The target is a copper-binding protein, and the sequence used here may be just one domain of it. The site lies across several strands and the loops beside them, with a bit of helix at one edge.

The target sequence: MRTIFLSALVGASVSFASYTVQANQTWQGHGVVQSISDSAVMLRHEAIPELKWPAMTMPFTLSAGATLNDAKPGDEVTFTLERAGDGFQIISLTPAR

The starting binder, a 117-residue nanobody: QVQLQESGGGLVEAGGSLRLSCLGSGLSISGYLMGWFRQAPGKEREFVASISSSGGRTNYADSVKGRFTISRDNAKNTVYLQMSSLKPEDTAVYYCAGFSPDSPAVWGQGTQVTVSS

Predicted complex (target, then binder):
Amino acid sequence: MRTIFLSALVGASVSFASYTVQANQTWQGHGVVQSISDSAVMLRHEAIPELKWPAMTMPFTLSAGATLNDAKPGDEVTFTLERAGDGFQIISLTPAR
Amino acid sequence: QVQLQESGGGLVEAGGSLRLSCLGSGLSISGYLMGWFRQAPGKEREFVASISSSGGRTNYADSVKGRFTISRDNAKNTVYLQMSSLKPEDTAVYYCAGFSPDSPAVWGQGTQVTVSS
Repeated sequence: MRTIFLSALVGASVSFASYTVQANQTWQGHGVVQSISDSAVMLRHEAIPELKWPAMTMPFTLSAGATLNDAKPGDEVTFTLERAGDGFQIISLTPAR
Repeated sequence: QVQLQESGGGLVEAGGSLRLSCLGSGLSISGYLMGWFRQAPGKEREFVASISSSGGRTNYADSVKGRFTISRDNAKNTVYLQMSSLKPEDTAVYYCAGFSPDSPAVWGQGTQVTVSS
């Protein structure tokens, strides 16, 4: 009861706080949805200067559990990108309504 | 200093073929997702094709699927776009690009492709 409970309690508290401080880097962009499937979205988007991306149309992989907020082809959206290995994935689309 | 350099563009008749090359110079492409984009006058730059860093996954715009093939040779530090069954609508400046979450995107200067009817 002595050392085991103290170690578990302290480790759990500190570890979770440490993990929440080190969130994945994200980027925001704005664009128009061209098409959506279960796994990808085609966006005609405005420039994203942080990434040196000009305005362009390109596909993005959707993360598992991405929040789509009923976005549909033709919608103007704000989108959030997140690191996914060597690349990027969309974690949310938010229609401007 | 140019880090990506496209070559192989030119004038070709409809139905013809071209092979574009993109050479890394001072940049190793092996850690990058590599892509081809194109831009016609008065239009935004649009995605054509991409290839994962290992070469195991490719993607194509619907407008080029079945006609264009992207490939890479990491040992030669080069990405290719084999274009077949070319149409006047394929006329554009073609850009090579490299993407990584760990660094800003890298873009080539572009190579003109003109498809005459």

Residues are numbered sequentially along each chain, without an antibody numbering scheme. All structures and outcomes here were computed, not measured.

At the start, the binder's framework lay against target P54 and M56 through P59, and formed a salt bridge with target R44. Its CDR3 loop reached from target L51, K52 and W53 across to R83 and F88, while CDR2 touched target D86. Each design was made from the best one so far, the parent, and compared with it.

The first design combined S53N in CDR2 with P101Q and A105Y in CDR3. Binder S53 had hydrogen-bonded to target D86, P101 had rested against target R83, D86, G87 and F88, and A105 had shared a backbone hydrogen bond with target L51. The prediction was a far worse binder. It could not be placed reliably on the target, so no single edit could be blamed, and the starting design remained the parent.

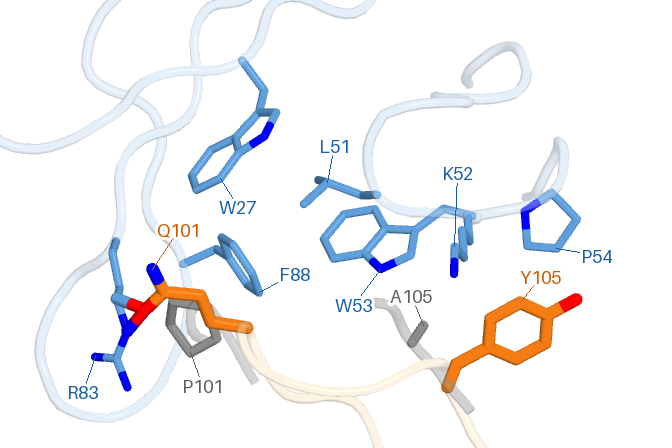
P101Q and A105Y near target L51, W53, R83 and F88, with old side chains in gray, new ones in orange and target residues in blue. Throughout, dashed lines are the polar contacts of just the one model drawn; only those that persist from model to model count as bonds in the text.

Next came S100W and A105M. Binder S100 had only grazed target D86 and F88, while A105 had its backbone bond to L51. Carrying these edits, the binder was severely impaired in predicted binding and had no dependable pose. Two larger side chains may have crowded CDR3, and neither was kept.

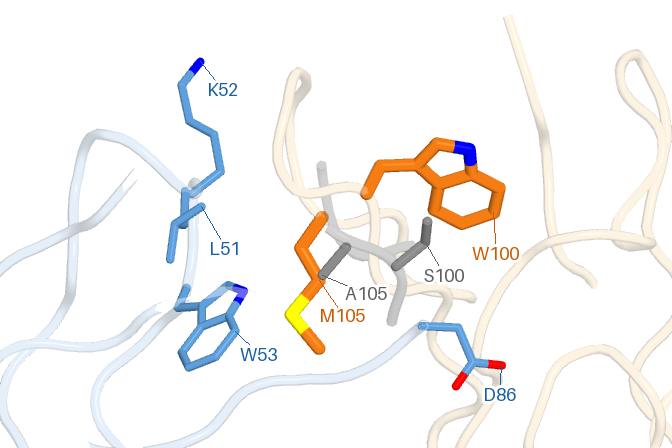
A105M and S100W with target L51, K52, W53 and D86.

S100T and A105P revisited those positions, joined by D102R at the aspartate that formed a salt bridge with target R83. Versus the parent, this design was predicted to bind far worse, and it was dropped. Its placement was uncertain, though an arginine facing an arginine and a proline constraining the backbone were both plausible liabilities.

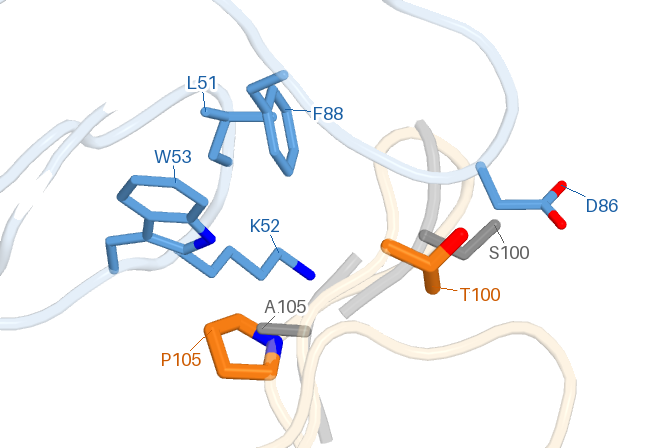
A105P and S100T with target L51, K52, W53, D86 and F88.

F99W enlarged the binder ring that lay against target W53, and D102N neutralized the partner of target R83. Predicted affinity fell sharply. The model found no convincing arrangement, leaving the cause open and the parent unchanged.

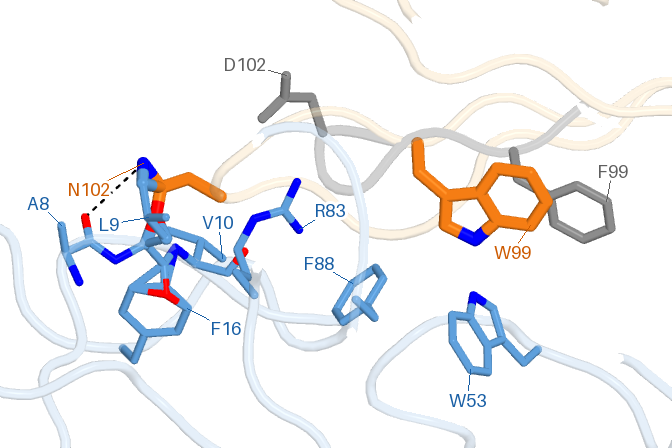
F99W and D102N with target residues including W53, R83 and F88.

S53R and A105V replaced the serine bonded to target D86 and the alanine bonded to target L51. The result was likely on par with the parent in modelled binding, and was not adopted. In a shifted pose, binder R53 lay along D86 and hydrogen-bonded to the backbones of target G85 and D86, while V105 met target W53 and P54. Binder S52 and S54 also bonded to D86, but framework contacts with target R44, T57 and M58 were lost. Gains and losses may simply have cancelled.

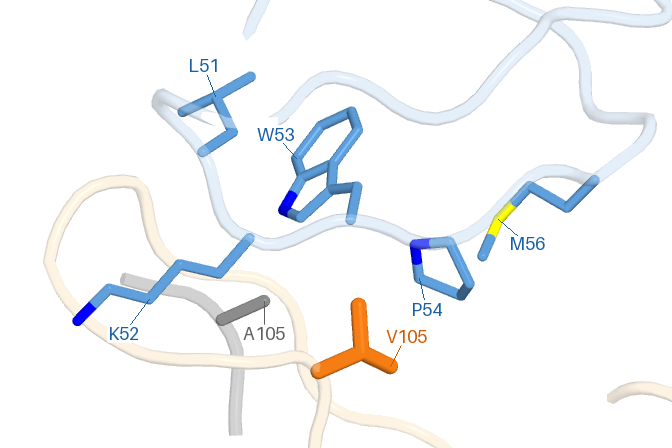
A105V with target L51, K52, W53, P54 and M56.

P101Y, P104Y and A105F put aromatic rings into CDR3. Binder P101 had touched target R83 and D86 through F88, P104 had leaned on K52, and A105 had bonded to L51. With these edits, the binder appeared in the model to bind less tightly, and no clear pose emerged. Trading two prolines for bulky rings may have changed the loop's shape. The parent stayed.

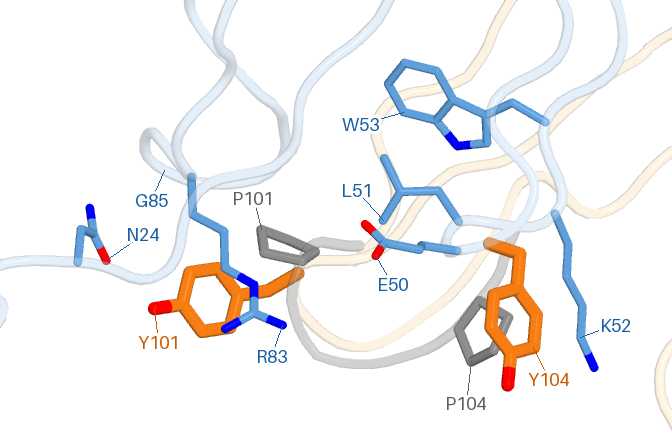
P101Y and P104Y with target residues including L51, K52, W53 and R83.

Another design joined G31A, at a CDR1 glycine that brushed target D86, with F99W and P101Q, whose original residues met target W53 and the R83 to F88 region, respectively. The prediction was essentially no change in binding, so the parent stayed. Binder A31 made no steady contact, W99 touched both target W53 and F88, and the backbones of Q101 and S100 bonded to target R83. The D102 salt bridge disappeared, suggesting it was replaceable. F99W and P101Q, each seen earlier in a far worse design, could evidently be accommodated in other company.

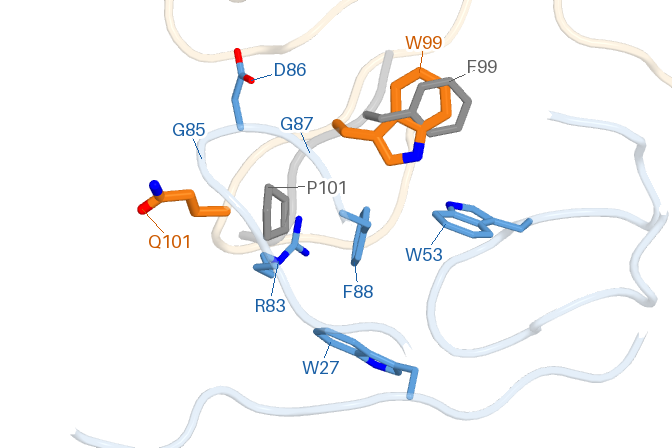
P101Q and F99W with target residues including W27, W53, R83, D86 and F88.

S53H and D102E altered the binder's polar links to target D86 and R83. Carrying them, the binder was impaired in predicted binding and was set aside. Glutamate preserved the negative charge, but without a trustworthy pose the loss could not be traced to either edit.

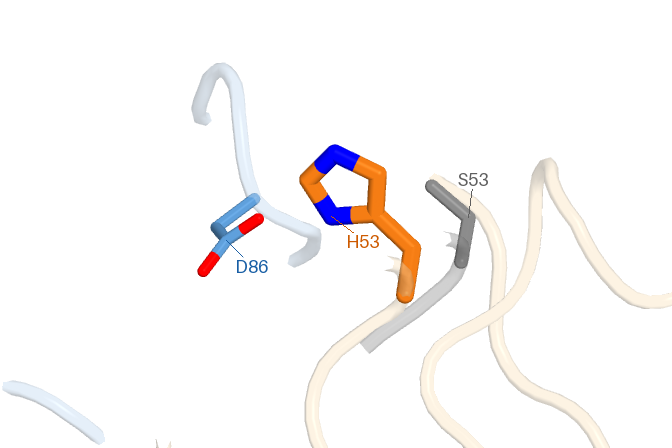
S53H beside target D86.

F99Y added a hydroxyl to the ring against target W53, and D102I put a hydrophobic side chain in place of the salt bridge to R83. Versus the parent, the pair was predicted to bind far worse. No reliable complex emerged to explain why, and both edits were discarded.

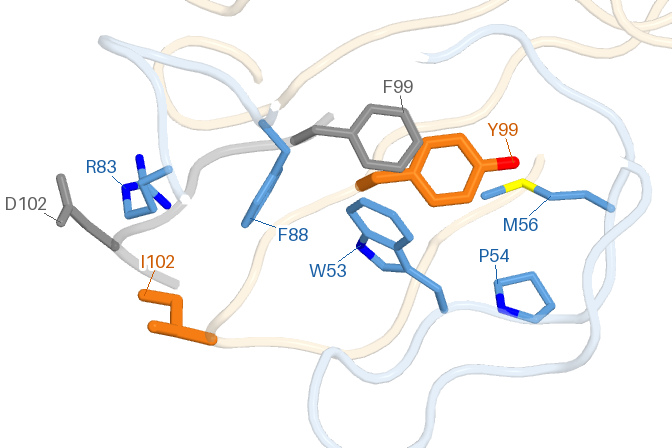
F99Y and D102I with target W53, P54, M56, R83 and F88.

S53W came alone, replacing the small serine that hydrogen-bonded to target D86. Predicted affinity rose greatly, and this design became the parent. The binder's new tryptophan spread over target D86, G87 and F88, while its backbone bonded to D86. The pose shifted, bringing binder S52 and S54 into hydrogen bonds with D86 and costing framework contacts with target R44, M56 and M58. S53R had gained similar bonds in a design with no net benefit, so the broad ring itself probably mattered. Glycine has no side chain, which leaves room for a flat ring to lie close to the loop.

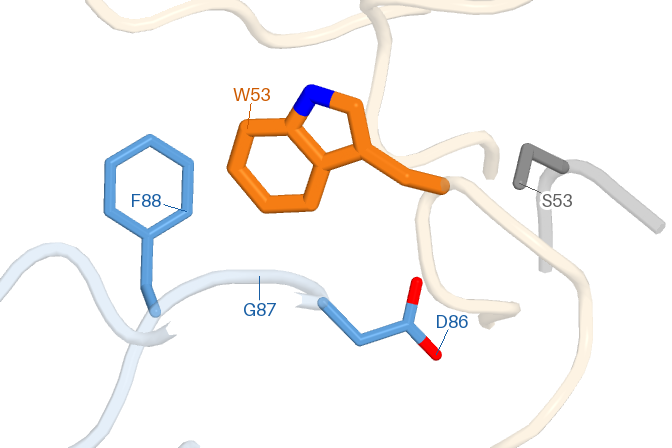
S53W with target D86, G87 and F88.

On this new parent came G56E and S103T. The backbone of binder G56 had bonded to target D86, and S103 had lightly touched target L51. The result was likely a poorer binder, according to the model, and was not kept. T103 still only grazed L51, but E56 put a negative charge near D86, making repulsion a reasonable suspect. Binder F37 regained target M58, while A105 lost its backbone bond, which in this parent went to target K52.

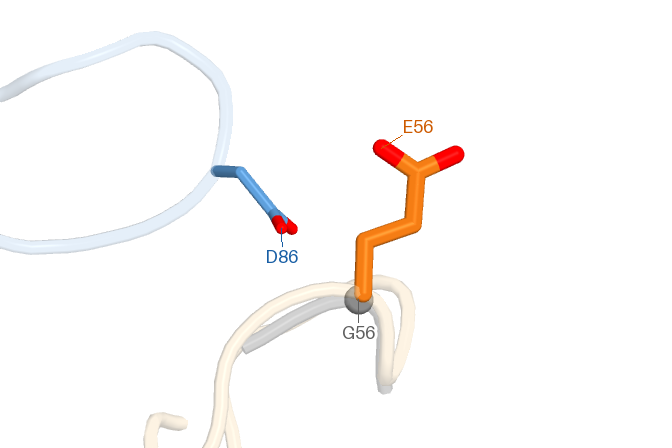
G56E beside target D86.

F99S removed the binder ring that now rested on target W53 and M56. With it, the binder appeared in the model to bind far less tightly and lost any well-defined pose, so F99 stayed. This lone edit suggested that the hydrophobic patch needs a large partner, consistent with the earlier tolerance of tryptophan here.

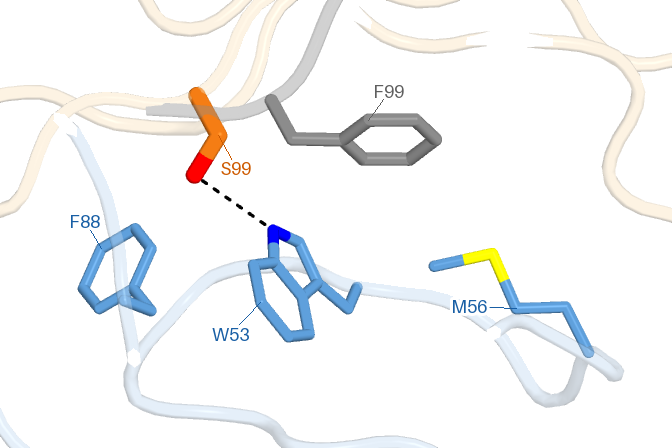
F99S with target W53, M56 and F88.

L33K, D102T and S103D were tried together. Binder L33, in CDR1, had skimmed target M58 and F88, D102 had paired with R83, and S103 had grazed L51. The prediction was a far worse binder, and the parent stayed. K33 lay against target D86, T102 hardly reached R83, and the backbone of D103 bonded to R83. The pose moved, restoring some framework packing but losing the salt bridge to target R44 and binder S52's hold on D86. The lysine may have disturbed the fit of CDR2.

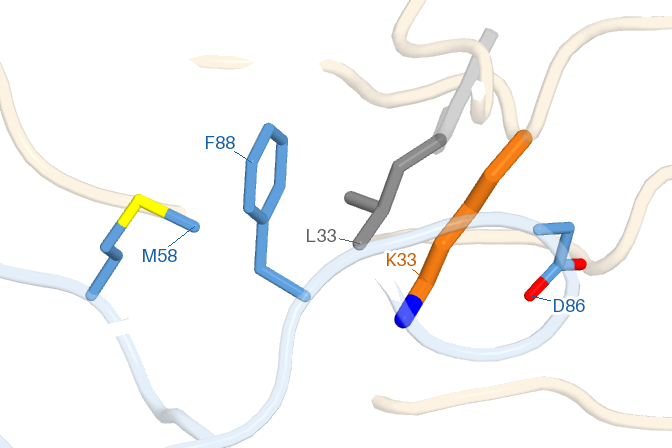
L33K with target M58, D86 and F88.

Then came R57D, P101S and D102L. Binder R57 had lain against target T61, P101 against W27, R83 and F88, and D102 had formed its salt bridge with R83. Carrying these edits, the binder was improved in predicted binding and became the parent. D57 kept touching T61 and hydrogen-bonded to it, as did binder N59. S101 stayed against W27 and F88 and bonded to R83, while L102 had no steady contact. Binder W53 now reached R83, and the backbone of S100 bonded to target W53. The new hydrogen bonds plausibly outweighed the lost salt bridge, though no edit could be credited alone.

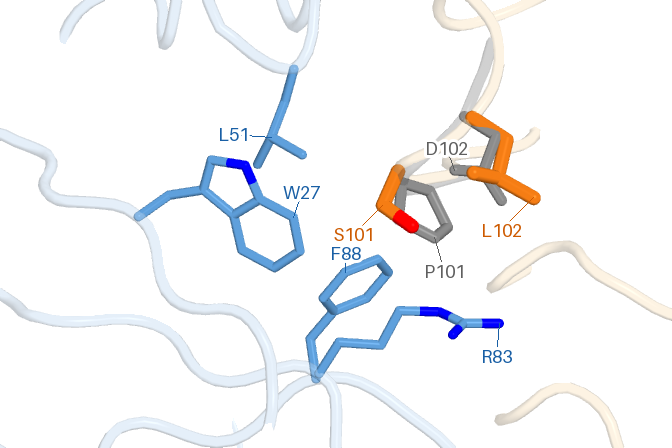
P101S and D102L with target W27, L51, R83 and F88.

L33K then returned by itself, at a leucine that now sat against target F88. Versus the parent, it was predicted to bind far worse, with no credible pose, and was dropped. Both designs with this lysine fared badly, probably because a charge is poorly suited to the hydrophobic surroundings of F88.

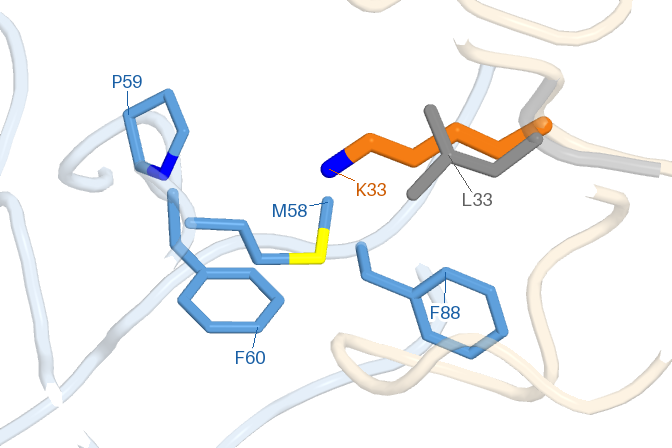
L33K, laid onto the earlier design's pose, with target M58, P59, F60 and F88.

S54Y was paired with L102T. Binder S54 had bonded to target D86 through both backbone and side chain, while L102 had no regular partner. Predicted affinity increased, and both edits entered the parent. Y54 kept the backbone bond and lay against D86. Binder W53 gained contact with target G85 but lost one backbone bond to D86. T102 still made no steady contact, so fuller coverage of the target loop was the more visible explanation, although the edits were not separated.

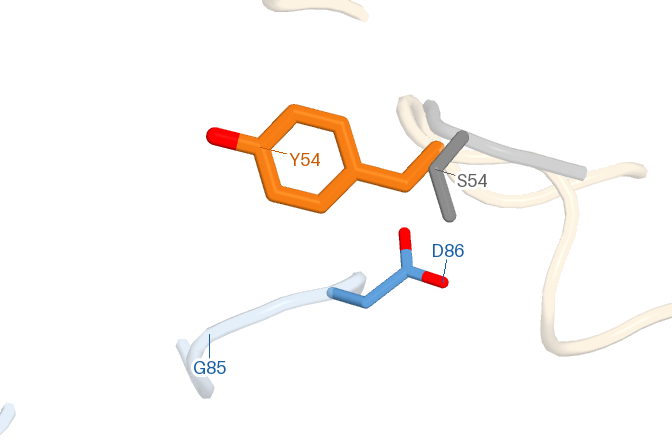
S54Y with target G85 and D86.

S52D, Y54F and P104V followed. Binder S52 and Y54 had both touched and hydrogen-bonded to target D86, and P104 had rested on K52. The model marked this as likely a far poorer binder than the parent, with no settled pose, and it was rejected. Another acid beside D86 was a plausible cause, but losing the tyrosine hydroxyl or the proline could also have contributed.

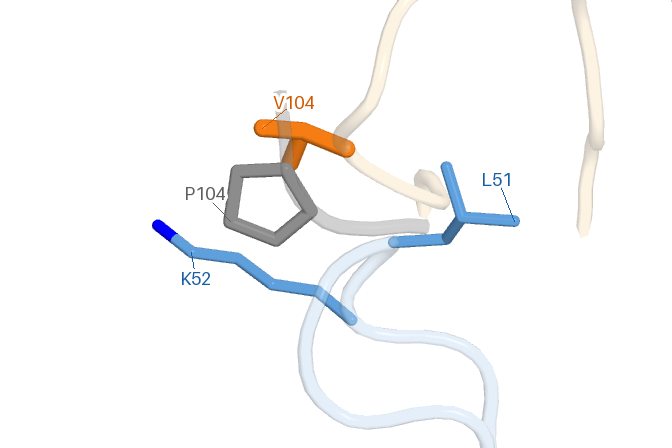
P104V with target L51 and K52.

The best design overall therefore carried S53W, S54Y, R57D, P101S and D102T. It was predicted to bind far better than the start, with a confidently modelled interface.

Its sequence: QVQLQESGGGLVEAGGSLRLSCLGSGLSISGYLMGWFRQAPGKEREFVASISWYGGDTNYADSVKGRFTISRDNAKNTVYLQMSSLKPEDTAVYYCAGFSSTSPAVWGQGTQVTVSS

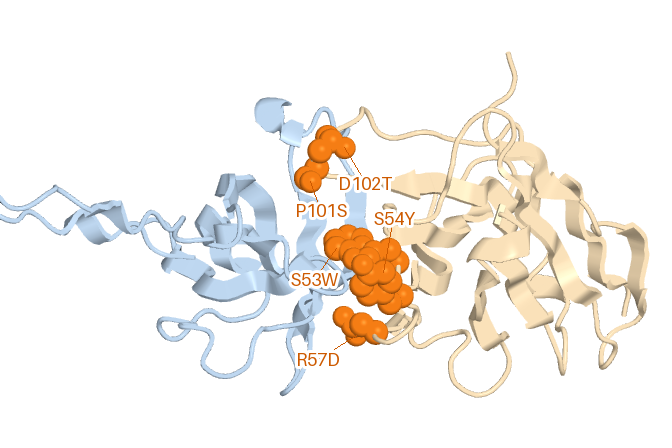
The final complex, with the target in pale blue, the binder in pale orange and side chains that differ from the start as orange spheres.

The predictions favor a binder that covers the target's G85 to F88 stretch and surrounds D86 with hydrogen bonds. The clearest gain came from tryptophan at binder position 53, accompanied in the best design by serine at 52, tyrosine at 54 and glycine at 56. They also favor hydrophobic partners for the target's hydrophobic surfaces: a large aromatic at binder 99 against target W53 and M56, leucine at 33 against F88, and framework F37 and F47 against M58, with F47 also covering P59.

With less certainty, since the edits came together, they favor hydrogen-bonding side chains at binder 57 and 101, facing target T61 and R83. The salt bridge from binder 102 appears dispensable. The things to avoid are lysine at binder 33, shrinking 99 to serine and, more tentatively, acids at 52 or 56 beside target D86 and bulky replacements for P104 and A105 beside target K52.